Client: The target is the hydrogenase expression/formation protein HypC from Eubacteriales: MCVANTGKILSIDSEKNNASVDFRGSRINARMGLADVKVGDRVLVHAGCILQKVSDEQYEEWVALANEIENETEEA

The starting antibody Fv, with VH and VL each numbered sequentially, is: VH: EVQLVQSGAEVKKPGESLKISCKGSGYTRASSRIGWVRQMPGEGLEWLGIINPRRSKIKYSPSFQGQVTISVDKSINTAYLHWSSLKASDTAMYFCARQGISLSLGFLSISGLDPWGQGTLVTVSS VL: EIQMTQSPSTLSASVGDRVTITCRASQSVGDDLAWYQQKPGKAPKLLIYKASSLQSGVPSRFSASGSGTEFTLTISGLQPDDFATYYCQQYFNYPIAFGQGTKVEIK

Predicted structure:
Amino acid sequence: MCVANTGKILSIDSEKNNASVDFRGSRINARMGLADVKVGDRVLVHAGCILQKVSDEQYEEWVALANEIENETEEA
Amino acid sequence: EVQLVQSGAEVKKPGESLKISCKGSGYTRASSRIGWVRQMPGEGLEWLGIINPRRSKIKYSPSFQGQVTISVDKSINTAYLHWSSLKASDTAMYFCARQGISLSLGFLSISGLDPWGQGTLVTVSS
Amino acid sequence: EIQMTQSPSTLSASVGDRVTITCRASQSVGDDLAWYQQKPGKAPKLLIYKASSLQSGVPSRFSASGSGTEFTLTISGLQPDDFATYYCQQYFNYPIAFGQGTKVEIK
């Protein structure tokens, strides 16, 4: 993906097959689908659905980019 | 406002080298990527590749991998498209364009290409 | 690679007409789709991003819809300034890809 939005699972609702996912303090509910995930996993989310787990390196790259953009926006 | 100003038209012979430029403001911002697009005479738009200028990270179209080099000089806010050996089939209009990245509600979003440079016509003929 | 196919390749219309252009992706691109207008000898101009969001400064007669694999651009009340070629573009995955273009000719 050109940009892979990556979040961290905070909680799982197994009955609704949903997870609460953190994106820099913003929380969204995402459908788990067929993903075999648990609390603390770092996951790719697209169109409200968890697609897959991501590596710590991929997550850290996403965080670094987001931080740089936030700093540039505030400097403007 | 962001503006992209490209270098002037070029007339070259096969086998010659060429580097064309795209100068703008804010090239070193993490929120900006610079893409290159080719348009052969009477044809549509073809994506060549894109550079993240802060990290100097490049993605090429597989169709153009190894045929051109994309680079950036952050000190003068200028991106480049470079051929080491031009071919007649490289005759085309070449555009640069900015792809913006923004952060909203914890999500990164990519914009469409805006703005575009005015284009650089490259003519390669014997 | 994701292929983008536009239809029609050319269309002729009169001022005031409603014009619809279709773009199909070979696999889902979500809403990561843009539309551009290009006039002869000029750089393309961004009209629509994120499938349906109108770029600042673009007239409200332009609208777009779709998600996944099928997208439309609509011009309601065609004006002389709208004579141009229109391109869709996916930016979901590399390599980024354009449709082949749709030329709108004004009668």

Consultant: Every gain, loss or neutral effect I describe is a computed estimate rather than a measurement, as is every structure.

Client: Would swapping N to D at VH position 52 hurt the binder's grip?

Consultant: No, it is predicted to improve it. Neither side chain at this CDR-H2 position steadily touches the target. VL I96 gains contact with the target's C2, so any benefit seems indirect. This variant becomes the incumbent, the design to beat.

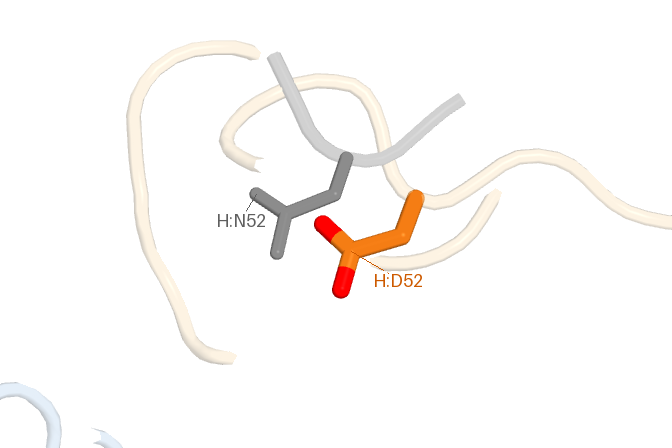
N to D at VH 52, with the old side chain gray and the new one orange; target residues, blue in these close-ups, are too distant to appear. Throughout, dashed lines are the polar contacts of just the one model drawn; the text goes by what most predictions agree on, which may be fewer bonds.

Client: Briefly: S to W at VH position 104, and binding?

Consultant: Essentially no predicted effect. Even the large indole finds no lasting partner from this spot in CDR-H3. The incumbent stays.

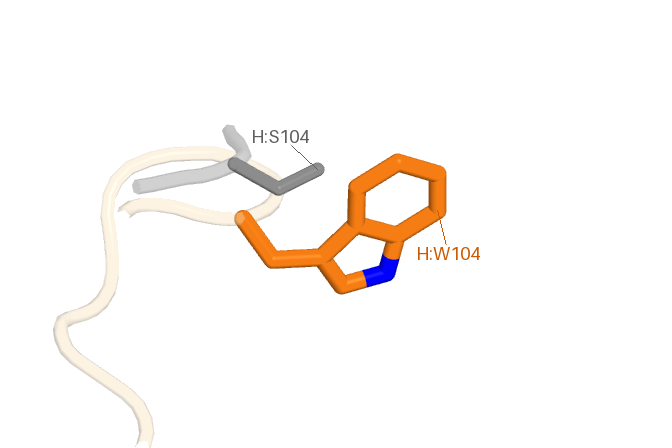
S to W at VH 104, with no target residue near enough to draw.

Client: In the model, does I to L at both VH positions 101 and 110 tighten or loosen the complex?

Consultant: It tightens the modelled complex. In CDR-H3, VH L101 keeps isoleucine's contact with the target's I69 and adds V3 and L65, while VH L110 still lies against the target's C2 and V3. Leucine branches farther from the backbone and may fit this hydrophobic surface better, though neither swap is tested alone. VH R33 loses a hydrogen bond to the target, but both leucines are carried forward.

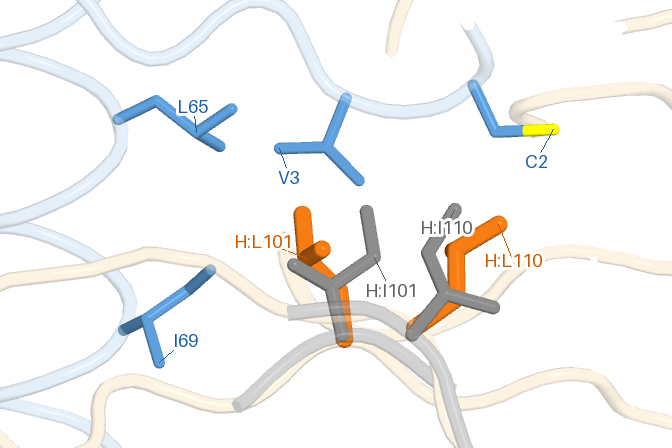
I to L at VH 101 and 110, with target C2, V3, L65 and I69.

Client: Would A to V at VH position 30, with F to I at VH 107, weaken the hold?

Consultant: Yes, the prediction is much weaker, and the binder cannot be placed reliably. In the incumbent, VH A30 in CDR-H1 touches the target's E68 and hydrogen-bonds through its backbone to E72, while VH F107 in CDR-H3 rests on the target's N5, F23 and I28. Both replacements branch close to the backbone, and either might crowd its site.

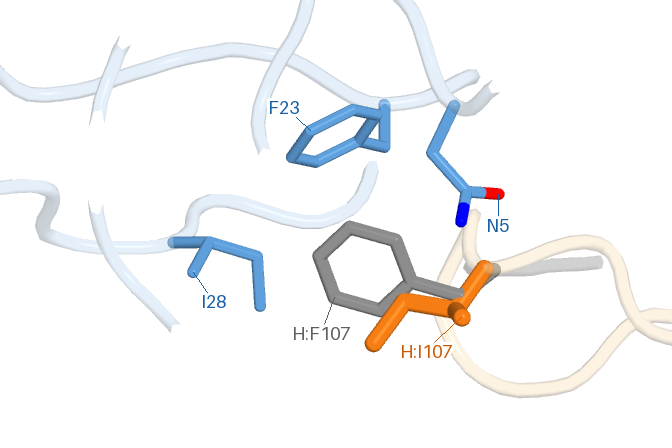
F to I at VH 107, with target N5, F23 and I28.

Client: What does R to W at VH position 29 do to binding?

Consultant: It severely impairs predicted binding. This CDR-H1 arginine lies along the target's E72, forms a salt bridge with it and hydrogen-bonds to its backbone. Tryptophan keeps no steady contact, probably because a rigid, neutral ring suits this acidic helix poorly.

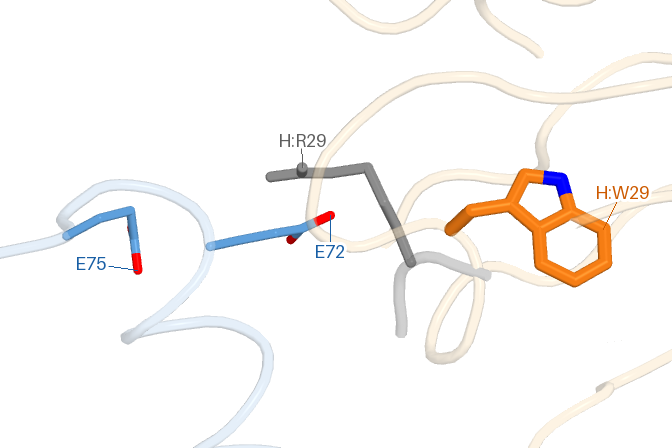
R to W at VH 29, with target E72 and E75.

Client: Is the complex tighter or looser with L to I at VH position 103 and L to H at VH 108?

Consultant: Far looser in the model, with no trustworthy placement. Both sit in CDR-H3. VH L103 touches the target's E70, and VH L108 nestles against its W62, L65 and A66, with a backbone hydrogen bond to N5. Polar histidine plausibly suits that greasy patch badly, but the isoleucine may contribute too.

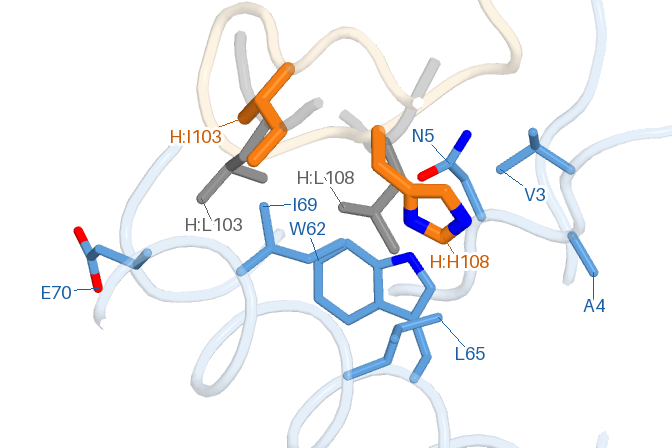
L to H at VH 108 and L to I at VH 103, overlaid on the earlier pose, with target V3, N5, W62, L65, I69 and E70.

Client: Would R to L at VH position 29 cost any grip?

Consultant: Yes, a great deal is predicted to go, and no dependable binding arrangement emerges. Leucine can supply neither arginine's charge nor its side-chain hydrogen bonding, so hydrophobic bulk seems insufficient beside the target's E72.

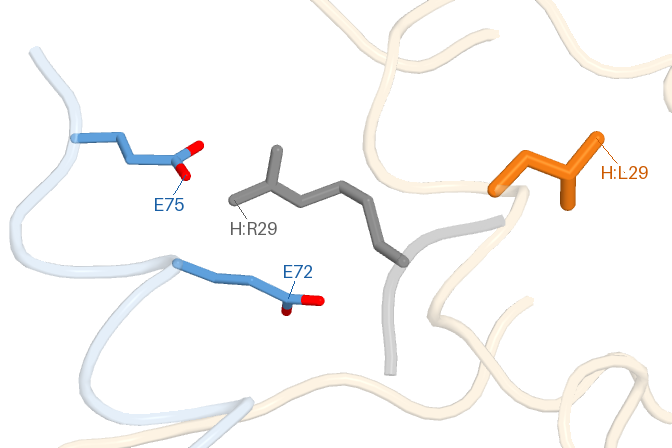
R to L at VH 29, overlaid on the earlier pose, with target E72 and E75.

Client: Briefly: L to R at VH position 101, plus Y to F at VL 91?

Consultant: Predicted binding falls sharply, and the placement becomes uncertain. VL Y91 in CDR-L3 only grazes the target's C2, whereas VH L101 fits among its V3, L65 and I69. I suspect the charge introduced among those hydrophobic residues, though the lost hydroxyl cannot be excluded.

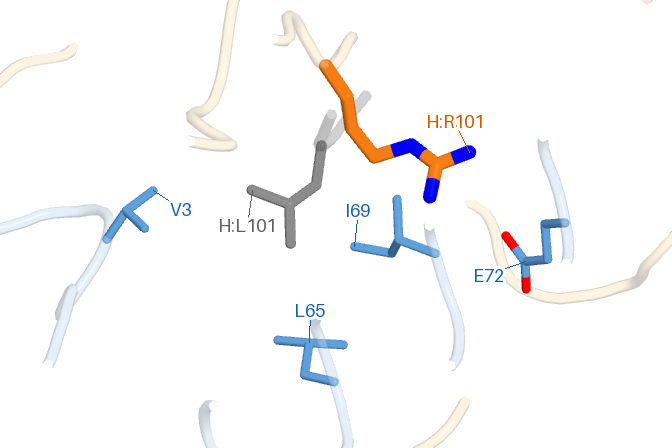
L to R at VH 101, overlaid on the earlier pose, with target V3, L65, I69 and E72.

Client: Do A to V at VH position 30 and S to D at VH 31 tighten or loosen things?

Consultant: They greatly loosen the modelled complex, leaving no convincing fit. VH S31, like VH A30, hydrogen-bonds to the target's E72. Aspartate would bring a negative charge up to that glutamate, and valine could crowd the helix. Either may be responsible.

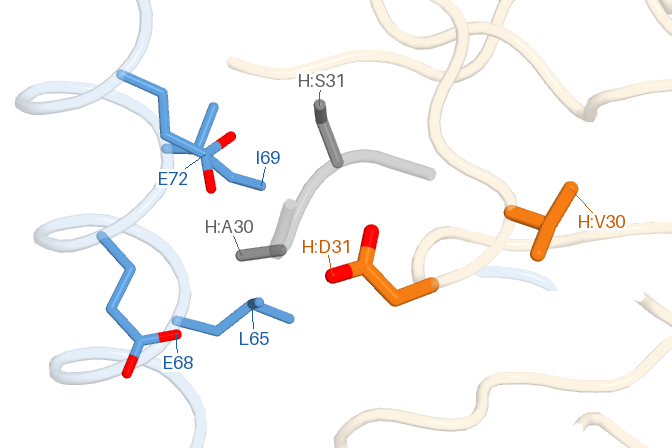
A to V at VH 30 and S to D at VH 31, overlaid on the earlier pose, with target L65, E68, I69 and E72.

Client: Would A to L at VH position 30, with F to L at VL 92, hurt?

Consultant: Yes, badly by prediction, and the binder has no well-defined position. VL F92 in CDR-L3 lies against the target's H46 and A47 and makes a backbone-to-backbone hydrogen bond with C2. Leucine may cover that surface less well than a flat ring. Room at VH 30 may also be scarce, though it is never enlarged on its own.

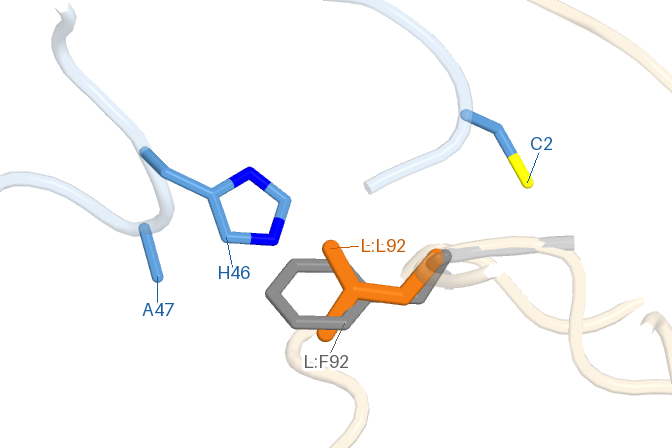
F to L at VL 92, overlaid on the earlier pose, with target C2, H46 and A47.

Client: And binding with L to F at VH position 103 and F to Y at VL 92?

Consultant: Heavily impaired in the prediction, with no reliable docking. A ring replaces the leucine beside the target's E70, and a hydroxyl is added near its H46 and A47. Either site may need a close match in shape, but I cannot separate the two.

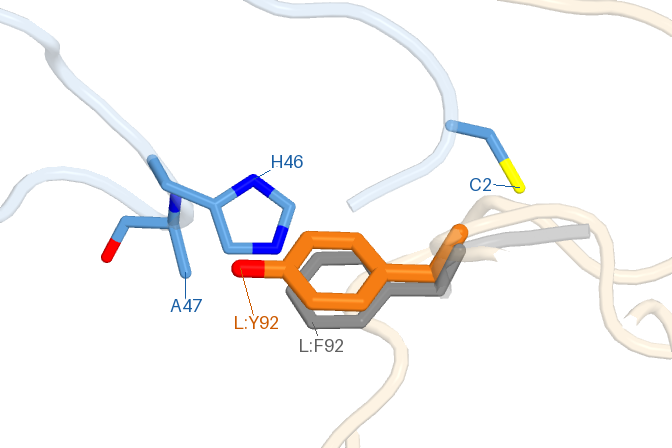
F to Y at VL 92, overlaid on the earlier pose, with target C2, H46 and A47.

Client: Which way does the complex go with R to K at VH position 29 and I to G at VL 96?

Consultant: It is computed to loosen greatly. Lysine still touches the target's E72 but, despite its charge, loses the salt bridge and hydrogen bond. Glycine in CDR-L3 gives up isoleucine's contact with the target's C2. Both losses could matter.

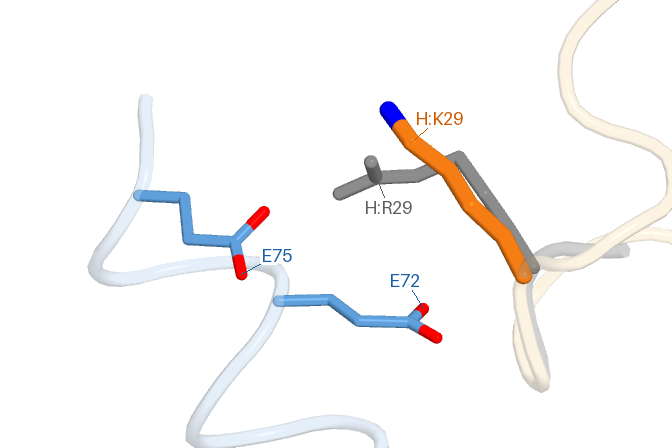
R to K at VH 29, with target E72 and E75.

Client: Would F to L at VH position 107, with N to F at VL 93, harm the grip?

Consultant: No, it is expected to improve it. VH L107 keeps the contacts with the target's N5, F23 and I28, so a ring appears unnecessary there. In CDR-L3, VL F93 gives up asparagine's hydrogen bond to the target's H46 but stays against M1, whose nonpolar side chain may prefer phenylalanine. The credit belongs to the pair, and this variant becomes the incumbent.

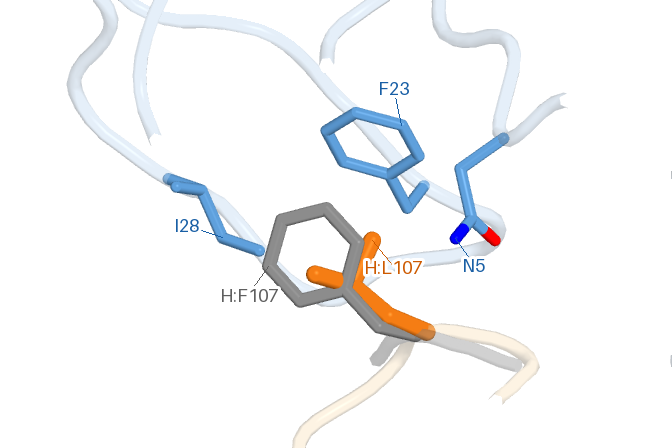
F to L at VH 107, with target N5, F23 and I28.

Client: Briefly: L to M at VH position 103, and Y to Q at VL 94?

Consultant: A large predicted loss. Methionine keeps the target's E70 and adds A66. In CDR-L3, however, glutamine only brushes the target's M1 and C2, where tyrosine sat firmly against C2, and VL F92 and F93 both lose M1. That points toward a weakened hold on the N-terminus, without clearing the methionine.

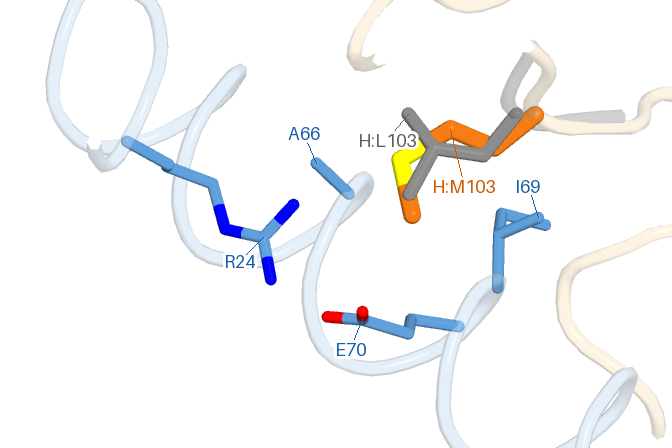
L to M at VH 103, with target R24, A66, I69 and E70.

Client: In the model, does G to N at VH position 106 tighten or loosen the complex?

Consultant: It loosens the modelled complex a great deal. This CDR-H3 glycine only skims the target's F23, S26 and W62. Asparagine presses against F23 and S26 and hydrogen-bonds to S26, while VH L101 gains the target's V3 and VH L108 loses I69. The contacts hardly explain so large a drop; perhaps the loop needs glycine's backbone freedom.

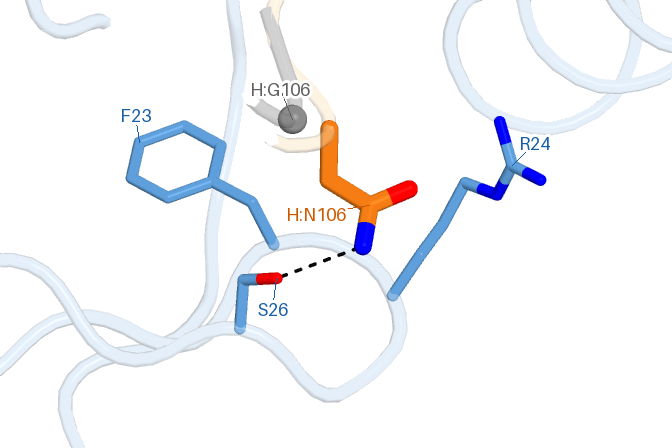
G to N at VH 106, with target F23, R24 and S26.

Client: Would L to K at VH position 103, with L to F at VH 108, weaken binding?

Consultant: Yes, predicted binding drops steeply, with no credible placement. Lysine might seem a natural partner for the target's E70, but any such benefit is unseen here. Phenylalanine may be too bulky where VH L108 meets the target's W62, L65, A66 and I69. Neither swap can be blamed alone.

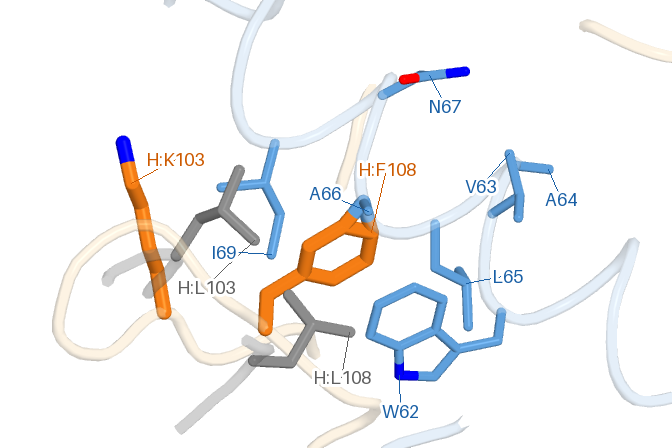
L to F at VH 108 and L to K at VH 103, with target W62, L65, A66, N67 and I69.

Client: What about R to N at VH position 29?

Consultant: It strongly impairs predicted binding. Asparagine touches the target's E72 but loses the hydrogen bond to its backbone, and VH L108, VH L110 and VL F92 also shed contacts. Given the tryptophan, leucine and lysine variants, I infer that this site needs arginine's reach and hydrogen-bonding head together.

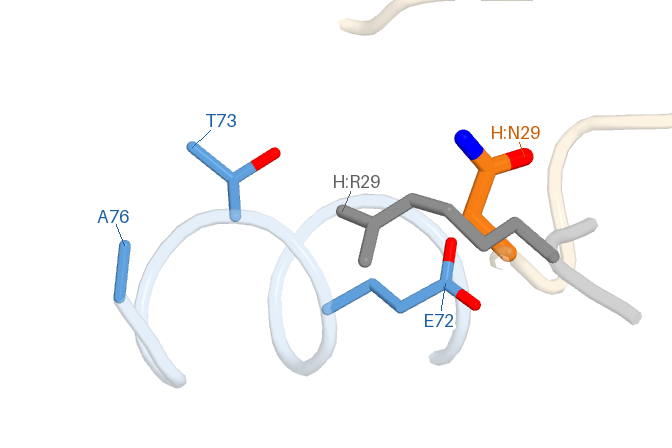
R to N at VH 29, with target E72, T73 and A76.

Client: Which design comes out best overall?

Consultant: The incumbent, with N to D at VH 52, I to L at VH 101 and 110, F to L at VH 107, and N to F at VL 93. It is predicted to bind far better than the start, with a confidently modelled interface: VH: EVQLVQSGAEVKKPGESLKISCKGSGYTRASSRIGWVRQMPGEGLEWLGIIDPRRSKIKYSPSFQGQVTISVDKSINTAYLHWSSLKASDTAMYFCARQGLSLSLGLLSLSGLDPWGQGTLVTVSS VL: EIQMTQSPSTLSASVGDRVTITCRASQSVGDDLAWYQQKPGKAPKLLIYKASSLQSGVPSRFSASGSGTEFTLTISGLQPDDFATYYCQQYFFYPIAFGQGTKVEIK

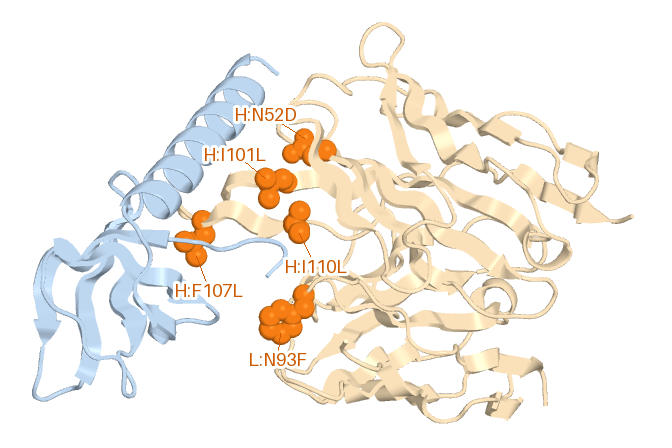
The final complex, with the target pale blue, the binder pale orange and the changed side chains as orange spheres.

Client: So what does this target want from a binder?

Consultant: The predictions favor small and positive residues along the acidic helix. VH R29, A30 and S31 hydrogen-bond to the target's E72, and VH R54 forms a salt bridge with E68.

In CDR-H3 they favor leucines: VH 101 and 108 on the helix around the target's L65 and I69, VH 103 beside E70, VH 107 on F23 and I28, and VH 110 on C2 and V3. Aromatics at VL 92, 93 and 94 cover the target's N-terminal M1 and C2. Aspartate is preferred at VH 52, for reasons that remain unclear.

The clearest things to avoid are replacing VH R29 or VH G106, since single swaps at each cause large predicted losses. Paired swaps also caution against bulk at VH 30, acid at VH 31, charged or polar groups at VH 101 and 108, and changing VH L103, VL F92 or VL Y94.